A histidine sits on the helical surface of the crAss001_48 related protein from Enterobacteriaceae, with charged side chains nearby. That protein, or possibly one domain of it, is our target, and the binder is an antibody Fv. Nothing here rests on binding measurements: all structures and outcomes are predicted.

The target sequence is: MQSDLPPHQLRVLEELTQLSEKLEKLNDFINGGNCIFNGLNPEEQKRLRDQAHFMGEYQTVLAQRVAAF

The starting binder is: VH: EVQLVESGGGLVQPGGSLRLSCAASGFVFRAYRMHWVRQAPGKGLEWVSAIGYFGNSTYYADSVKGRFTISRDNSKNTLYLQMNSLRAEDTAVYYCARVGSDPDPRSRGFYVWGQGTLVTVSS VL: DIQMTQSPSSLSASVGDRVTITCQASQDTSDYLNWYQQKPGKAPKLLIYDADTLQTGVPSRFSGSGSGTDFTFTISSLQPEDIATYYCQQSYVQPYTFGQGTKVEIK

Predicted complex (target, then binder):
């Protein structure tokens, strides 16, 4: 499926894969009832939620680039 | 034309299992995150599950966690929901939904919905 | 998870009336809030995304406003075809949760 891609397109796929793994862990931290997250001050909680949101937007753009291969 | 078509709904007894399918066409399926949303008869919309682009990132509502498994096969353009240990409160129309529109792919709304498939869990 | 609460649960209005529905989130959603219309027996239809952006092809009598935790959806002049249930949904962070819905009827 992706095995026929040139090296620069494979790098986009790898970036998407790595981003997706990091975003999954961040979402688990934010939404999984984690006591460390729940104990953070509200401003840090918001920064982490914003971080998750922007990572998701980046993920969408990378997925659209992959769709265009 | 962009289309999602659910299938696999039916009547099942409590404790039983059912597998729903959602066939996608008209877009590059692997480029979109996919969701299941359900609606009990006469009730509101309830988000059920989400899956990322590769199928390895999955998320579930607390009400179904441990009993339902979302999956996708990007080579077949198909989304799945394996439902185990079914309960009467799982009775609903199940919709598959695509996040993002073609003009605005960063839109987080559910732009594309299937027609839904009814699951009835009857004791 | 971010909980979404709509008010009212139902309303009845005359053709031409201004209809307002509110949605409150349990946590900040920034402005990533969507509104759907659902007619009986049909799948939901996206009307508004990002709090105030009208989806292509949606009539201009529909509008949205708000940010953070408090959002408003308005039909400026209710039409007979607007009989439906309306849902808000946050799309800031997963899981993207829905409000319980508001049923709109014509008197």
């Amino acid at each position: 499926m992706q095995s026929d891609l040139p090296p620069h397109q494979l790098r986009v796929l790898e970036e998407l894969t790595q981003l997706s793994e990091k975003l999954e862990k961040l979402n688990d931290f934010i939404n999984g009832g984690n006591c460390i997250f729940n104990g953070l001050n509200p401003e840090e909680q918001k920064r982490l939620r914003d971080q998750a949101h922007f990572m998701g937007e980046y993920q969408t753009v990378l997925a659209q680039r992959v769709a265009a291969f | 034309e962009v289309q999602l078509v659910e299938s696999g709904g039916g009547l099942v007894q409590p404790g039983g299992s059912l597998r729903l399918s959602c066939a996608a066409s008209g877009f590059v399926f692997r480029a979109y995150r996919m969701h299941w949303v359900r609606q009990a008869p006469g009730k509101g919309l309830e988000w059920v599950s989400a899956i990322g682009y590769f199928g390895n990132s999955t998320y579930y509502a607390d009400s179904v966690k441990g009993r339902f498994t979302i999956s996708r096969d990007n080579s077949k353009n198909t989304l799945y929901l394996q439902m185990n240990s079914l309960r009467a409160e799982d009775t609903a129309v199940y919709y598959c939904a695509r996040v993002g529109s073609d003009p605005d792919p960063r839109s987080r709304g559910f732009y594309v919905w299937g027609q839904g498939t009814l699951v009835t869990v009857s004791s | 998870d971010i909980q979404m609460t709509q008010s009212p649960s139902s309303l009845s209005a005359s053709v031409g009336d201004r209809v307002t529905i509110t949605c409150q989130a349990s946590q900040d959603t920034s402005d990533y809030l969507n509104w759907y219309q659902q007619k009986p027996g049909k799948a939901p239809k996206l009307l508004i995304y990002d709090a105030d952006t009208l989806q292509t092809g949606v009539p201009s009598r529909f509008s949205g406003s708000g940010s953070g935790t408090d959002f408003t959806f308005t039909i400026s002049s209710l039409q007979p075809e607007d009989i439906a249930t309306y849902y808000c949904q946050q799309s800031y962070v997963q899981p993207y949760t829905f409000g319980q819905g508001t049923k709109v009827e014509i008197k």

Numbering is sequential along each chain, and binder residues are marked heavy-chain or light-chain. At the outset, the histidine, target H53, lies against light-chain Y32 and Y92 and heavy-chain R108. Each variant is compared with the reference, the best design so far.

Problem: Does the variant with heavy-chain R33Q and light-chain Y92W enhance binding?

Solution: No, it is predicted to reduce binding. The CDR-H1 arginine only grazes target T60, but the CDR-L3 tyrosine lies against target R49 and H53 and hydrogen-bonds to D50. Tryptophan is bulkier and lacks that hydroxyl, yet the variant cannot be placed reliably, and neither substitution can be blamed alone.

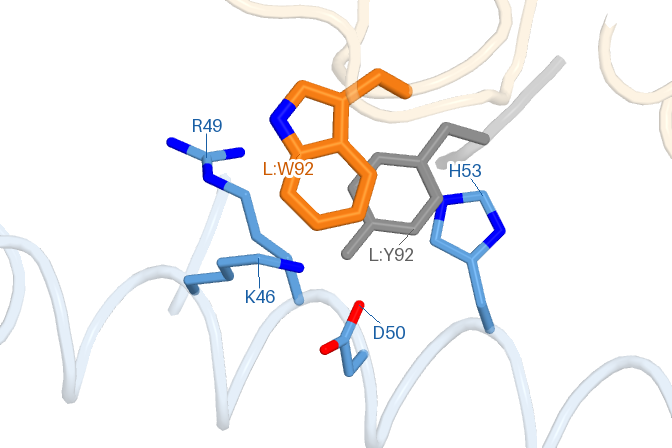
Light-chain Y92W near target K46, R49, D50 and H53, with the old side chain gray, the new one orange and target residues blue. Only one of the repeated predictions is pictured each time, with dashes for its possible hydrogen bonds; a bond that most other predictions lack is treated as absent in the text.

Problem: Does the light-chain S30N variant bind less or more avidly than the reference?

Solution: Less avidly, by prediction. This CDR-L1 serine has no stable contact, and asparagine yields no trustworthy pose, so the contacts offer no explanation.

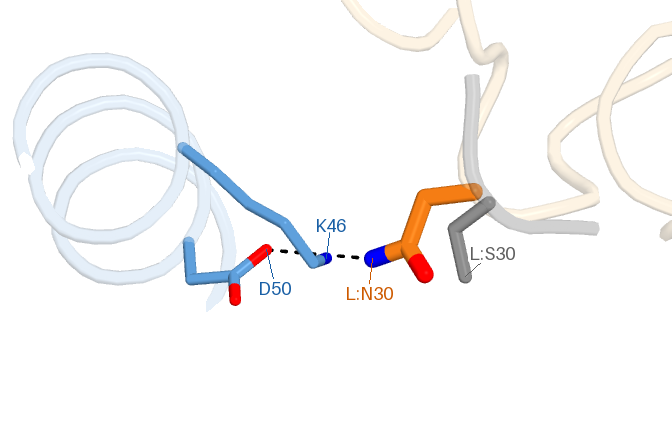
Light-chain S30N near target K46 and D50.

Problem: In which direction does binding change with heavy-chain A31G, F54L and R108F?

Solution: Upward: predicted binding improves, and this becomes the reference. In CDR-H1, glycine hydrogen-bonds through its backbone to target Q64, which alanine only brushed. In CDR-H2, leucine gives up phenylalanine's packing on target L16 and grazes T17. In CDR-H3, phenylalanine extends arginine's contact with target H53 to G56 and E57, plausibly because a flat ring can lie close over a glycine. Heavy-chain R33 also gains hydrogen bonds to target Q59, T60 and the G56 backbone. Credit belongs to the group.

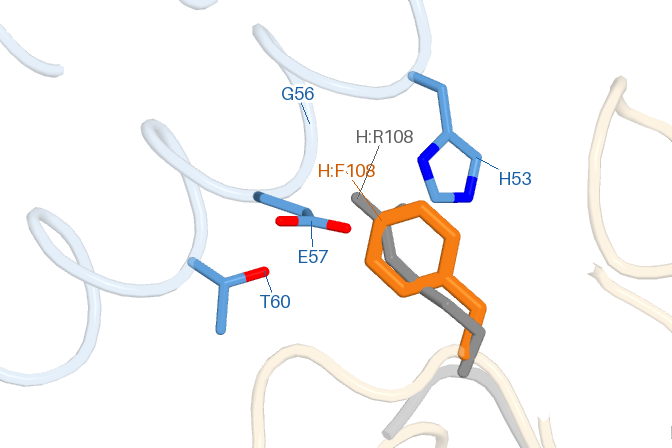
Heavy-chain R108F near target H53, G56, E57 and T60.

Problem: Does the variant with heavy-chain G52F and R106K enhance binding?

Solution: Yes, the prediction improves, and both substitutions are kept. Phenylalanine reaches from CDR-H2 to target Q59, where glycine had no lasting contact. In CDR-H3, lysine rests on target E57 and T60 rather than T60 and V61. Hydrogen bonds form from heavy-chain Y59 to target N27 and light-chain Q27 to target R49, while heavy-chain R33 loses its bond to target T60. The two effects cannot be separated.

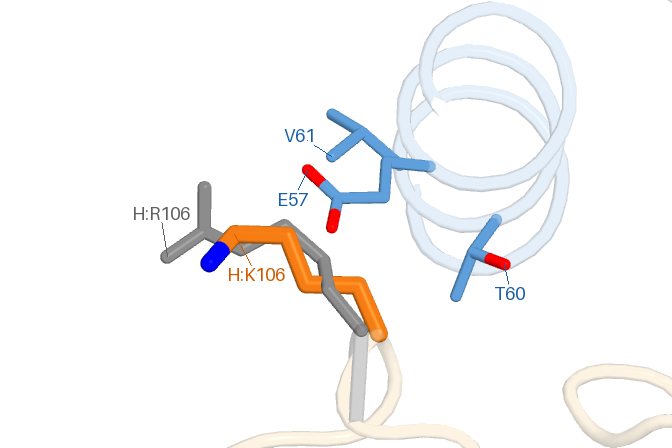
Heavy-chain R106K near target E57, T60 and V61.

Problem: Does the heavy-chain N56I variant bind less or more avidly?

Solution: More avidly, as modelled, so it becomes the reference. The CDR-H2 asparagine skims target E24 and isoleucine makes no consistent contact, leaving the gain unexplained.

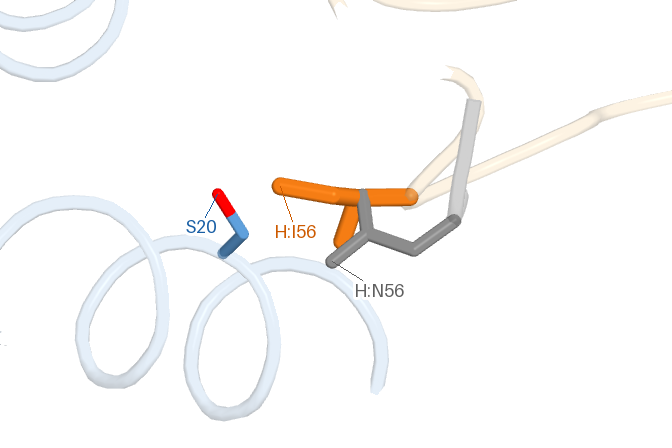
Heavy-chain N56I near target S20.

Problem: Which way does binding move with heavy-chain S57N and K106R?

Solution: Upward in the prediction, and both are carried forward. The CDR-H2 serine hardly reaches target S20 and E24, whereas the longer asparagine hydrogen-bonds to E24, Q59 and the S20 backbone. The restored arginine keeps lysine's packing, adds target V61 and forms a salt bridge with E57. Heavy-chain L54 and I56 settle on target T17 and heavy-chain V28 on target A67, though heavy-chain F52 leaves target Q59. Either substitution could be responsible.

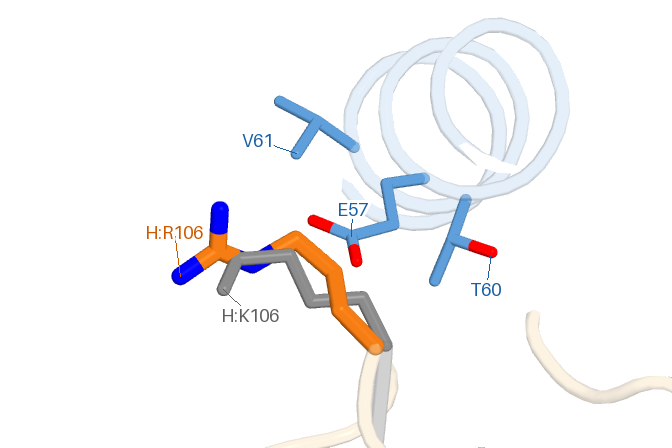
Heavy-chain K106R near target E57, T60 and V61.

Problem: Does the light-chain Y32F variant enhance binding?

Solution: No, predicted binding is essentially unaltered, and the reference stays. Both rings rest on target H53, suggesting that the CDR-L1 hydroxyl is dispensable here. Heavy-chain Y59 loses a hydrogen bond to target E24 without evident cost.

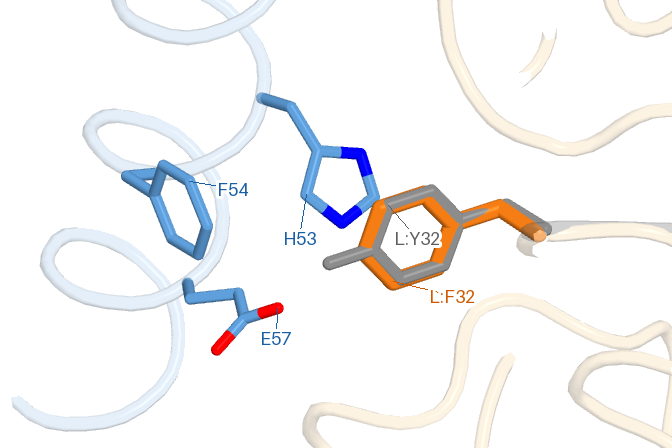
Light-chain Y32F near target H53, F54 and E57.

Problem: Does the heavy-chain Y53N variant bind less or more avidly?

Solution: Much less avidly, by prediction. The CDR-H2 tyrosine covers target Q59, T60 and A63 and hydrogen-bonds to T60. Asparagine bonds to target Q59 and, through its backbone, E24, but heavy-chain L54 and I56 lose their packing on target T17, and the isoleucine also leaves S20. The ring probably seats the whole loop.

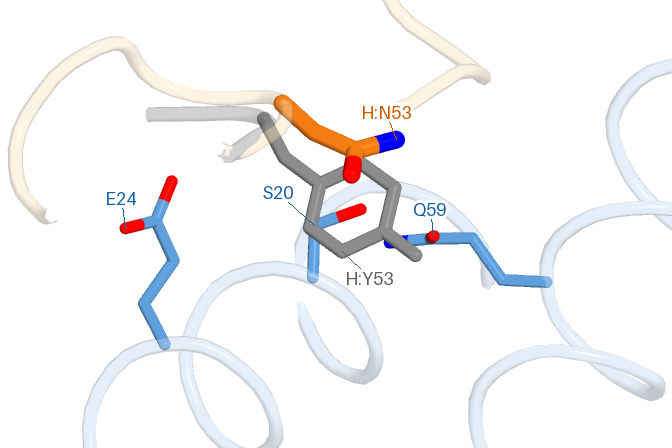
Heavy-chain Y53N near target S20, E24 and Q59, with the old binder laid onto the new pose.

Problem: In which direction does light-chain Y92H change binding?

Solution: In neither, as computed, so tyrosine stays. Histidine retains packing on target D50 and H53 and hydrogen-bonds to H53, but lacks tyrosine's contact with R49 and bonds to K46 and D50. The salt bridge from heavy-chain R106 to target E57 also disappears. A smaller polar ring apparently suffices in this setting.

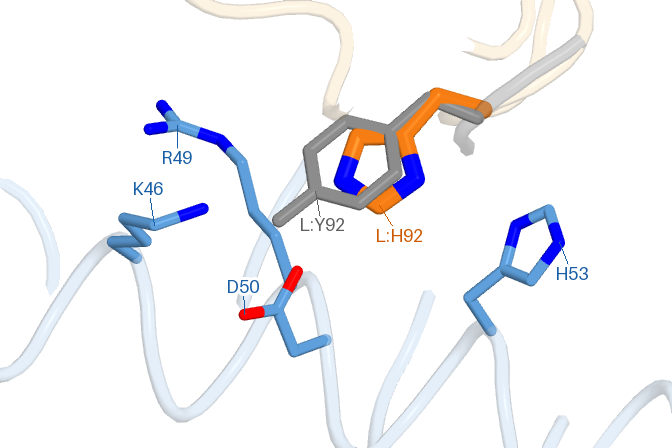
Light-chain Y92H near target K46, R49, D50 and H53.

Problem: Does the variant with heavy-chain R106L and light-chain Y32V and Y92W enhance binding?

Solution: No, predicted binding falls sharply, and no dependable pose emerges. Leucine cannot form a salt bridge with target E57, valine offers target H53 less reach than tyrosine, and tryptophan may crowd the region around target D50. Any of these could contribute.

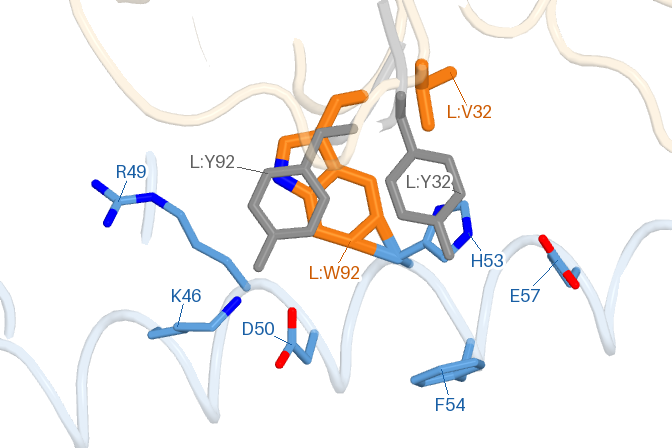
Light-chain Y92W and Y32V near target K46, R49, D50, H53, F54 and E57.

Problem: Does the variant with light-chain Y32M and Y92H bind less or more avidly?

Solution: Far less avidly in the model. Methionine still rests on target H53, but the new histidine keeps none of tyrosine's contacts. Heavy-chain R106 leaves target V61, and heavy-chain F108 leaves target G56 and E57. Since light-chain Y92H alone is tolerated, the cause seems to be methionine or the loss of both tyrosines together.

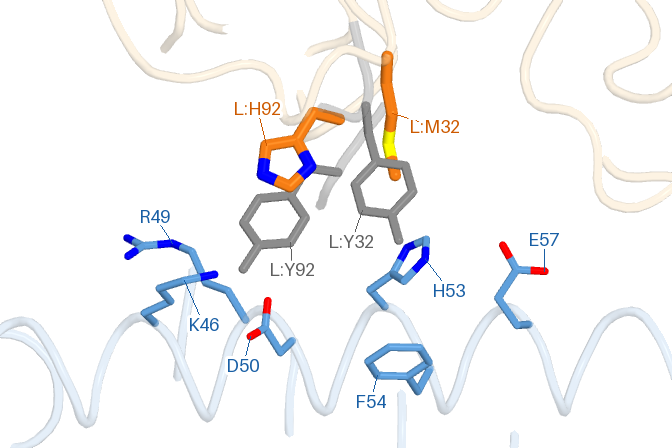
Light-chain Y92H and Y32M near target K46, R49, D50, H53, F54 and E57.

Problem: Which way does binding move with heavy-chain G31F?

Solution: Steeply downward, by prediction. Glycine's backbone hydrogen-bonds to target Q64, whereas phenylalanine gives no credible pose. CDR-H1 probably approaches the helix too closely to admit a ring.

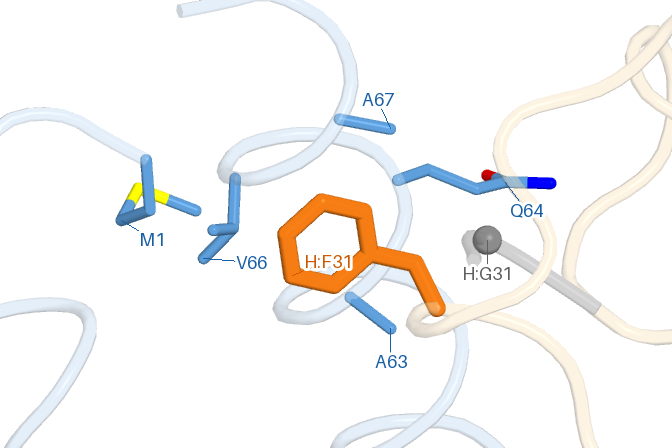
Heavy-chain G31F near target A63, Q64, V66 and A67.

Problem: Does the light-chain Y32Q variant enhance binding?

Solution: No, computed binding is about the same, and tyrosine remains. Glutamine also lies against target H53, so a ring seems optional. Light-chain D28 approaches the like-charged target D50, heavy-chain R33 loses its bond to target Q59, and light-chain Y92 loses contact with target R49 and the D50 backbone, all with little net effect.

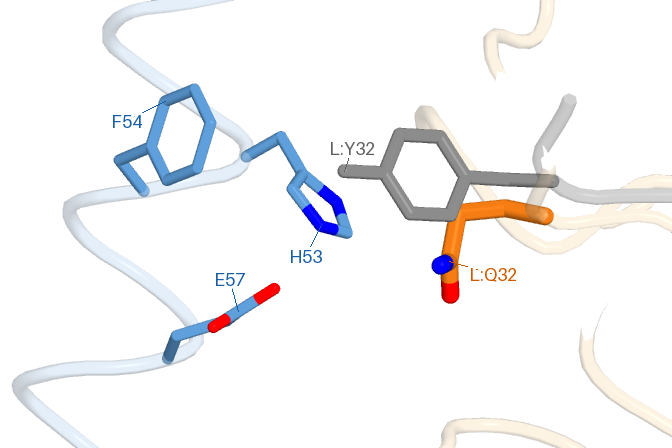
Light-chain Y32Q near target H53, F54 and E57.

Problem: Does the heavy-chain R30L variant bind less or more avidly?

Solution: More avidly, as predicted, making it the reference. The CDR-H1 arginine rests on target A67 and hydrogen-bonds to its backbone, while leucine packs against V66. This nonpolar end of the helix plausibly prefers a hydrocarbon to a charge. Light-chain Y32 also gains a hydrogen bond to target H53.

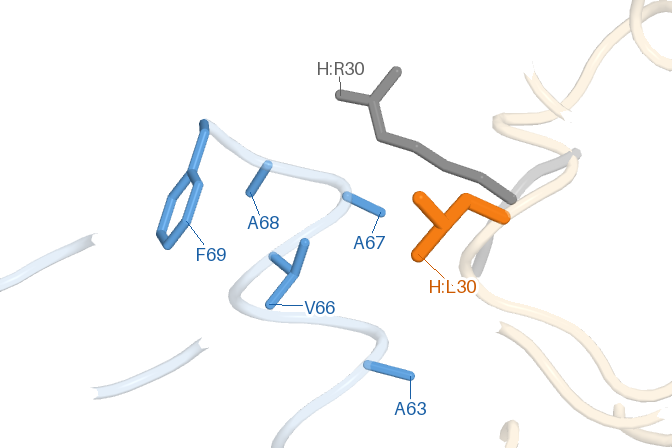
Heavy-chain R30L near target A63, V66, A67, A68 and F69.

Problem: In which direction does light-chain S30N change binding in this reference?

Solution: No clear change is predicted, so serine stays. It now hydrogen-bonds to target K46, whereas asparagine only brushes target F54. Heavy-chain F52 and N57 gain packing on target L23, while heavy-chain I56, P105 and R106 each lose some. The same substitution was unfavorable earlier, so its effect appears to depend on the surrounding design.

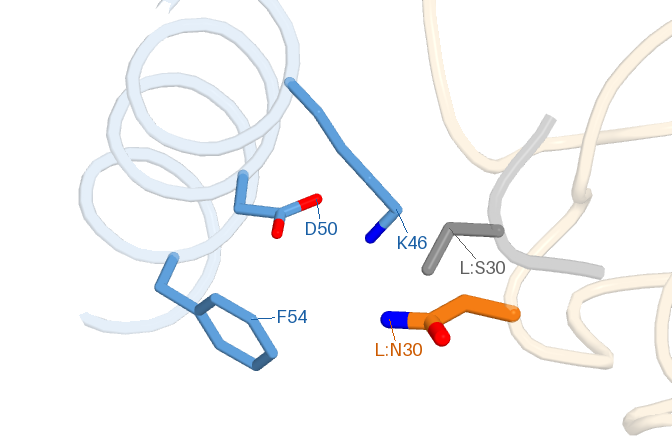
Light-chain S30N near target K46, D50 and F54.

Problem: Does the variant with heavy-chain Y53N and I56R enhance binding?

Solution: No, it greatly reduces predicted binding. Asparagine trades tyrosine's hold on target T60 and A63 for contacts with S20 and E24, and bonds to Q59. Arginine merely skims target E21 and E24, where isoleucine covered T17, S20 and E21. The binder shifts, and heavy-chain L30, G31 and L54 lose target V66, Q64 and L16, respectively. Losing the tyrosine was already costly alone, so arginine's share is uncertain.

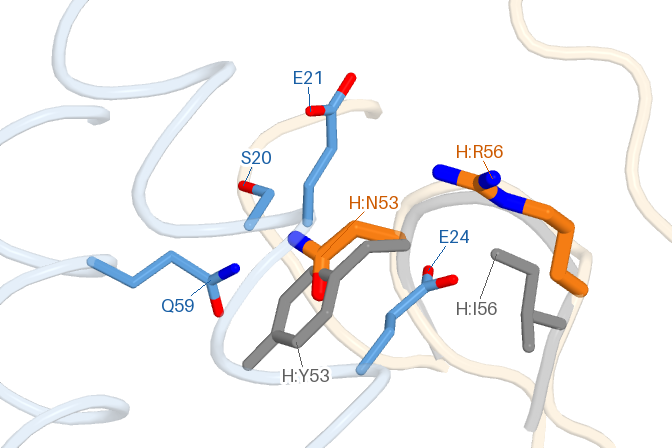
Heavy-chain Y53N and I56R near target S20, E21, E24 and Q59, with the old binder laid onto the new pose.

The best design overall is the reference established by heavy-chain R30L. It also carries heavy-chain A31G, G52F, F54L, N56I, S57N and R108F, has a confidently modelled interface, and is predicted to bind far better than the start.

Its sequence is: VH: EVQLVESGGGLVQPGGSLRLSCAASGFVFLGYRMHWVRQAPGKGLEWVSAIFYLGINTYYADSVKGRFTISRDNSKNTLYLQMNSLRAEDTAVYYCARVGSDPDPRSFGFYVWGQGTLVTVSS VL: DIQMTQSPSSLSASVGDRVTITCQASQDTSDYLNWYQQKPGKAPKLLIYDADTLQTGVPSRFSGSGSGTDFTFTISSLQPEDIATYYCQQSYVQPYTFGQGTKVEIK

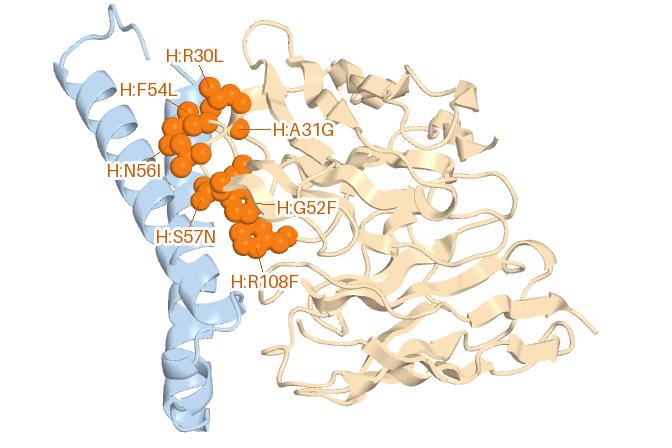
The final complex, with the target pale blue, the binder pale orange and side chains that differ from the start as orange spheres.

For this target, the predictions favor heavy-chain Y53 spanning target Q59, T60 and A63, with tiny heavy-chain G31 beside target Q64. They favor aliphatic side chains at heavy-chain 30, against target V66, and at heavy-chain 54 and 56, along the helix from target L13 to E21. Heavy-chain N57 supplies hydrogen bonds, R106 a charge for target E57, and F108 a ring over target H53 and G56, although each was adopted alongside other substitutions.

On the light chain, the predictions favor a polar ring at 92, with tyrosine reaching target K46, R49, D50 and H53. Light-chain 32 rests on target H53 and accepts tyrosine, phenylalanine or glutamine. They disfavor a bulky ring at heavy-chain 31, asparagine at heavy-chain 53, and the tested combinations that replace both light-chain tyrosines. Tryptophan at light-chain 92 is suspect, though never tested alone.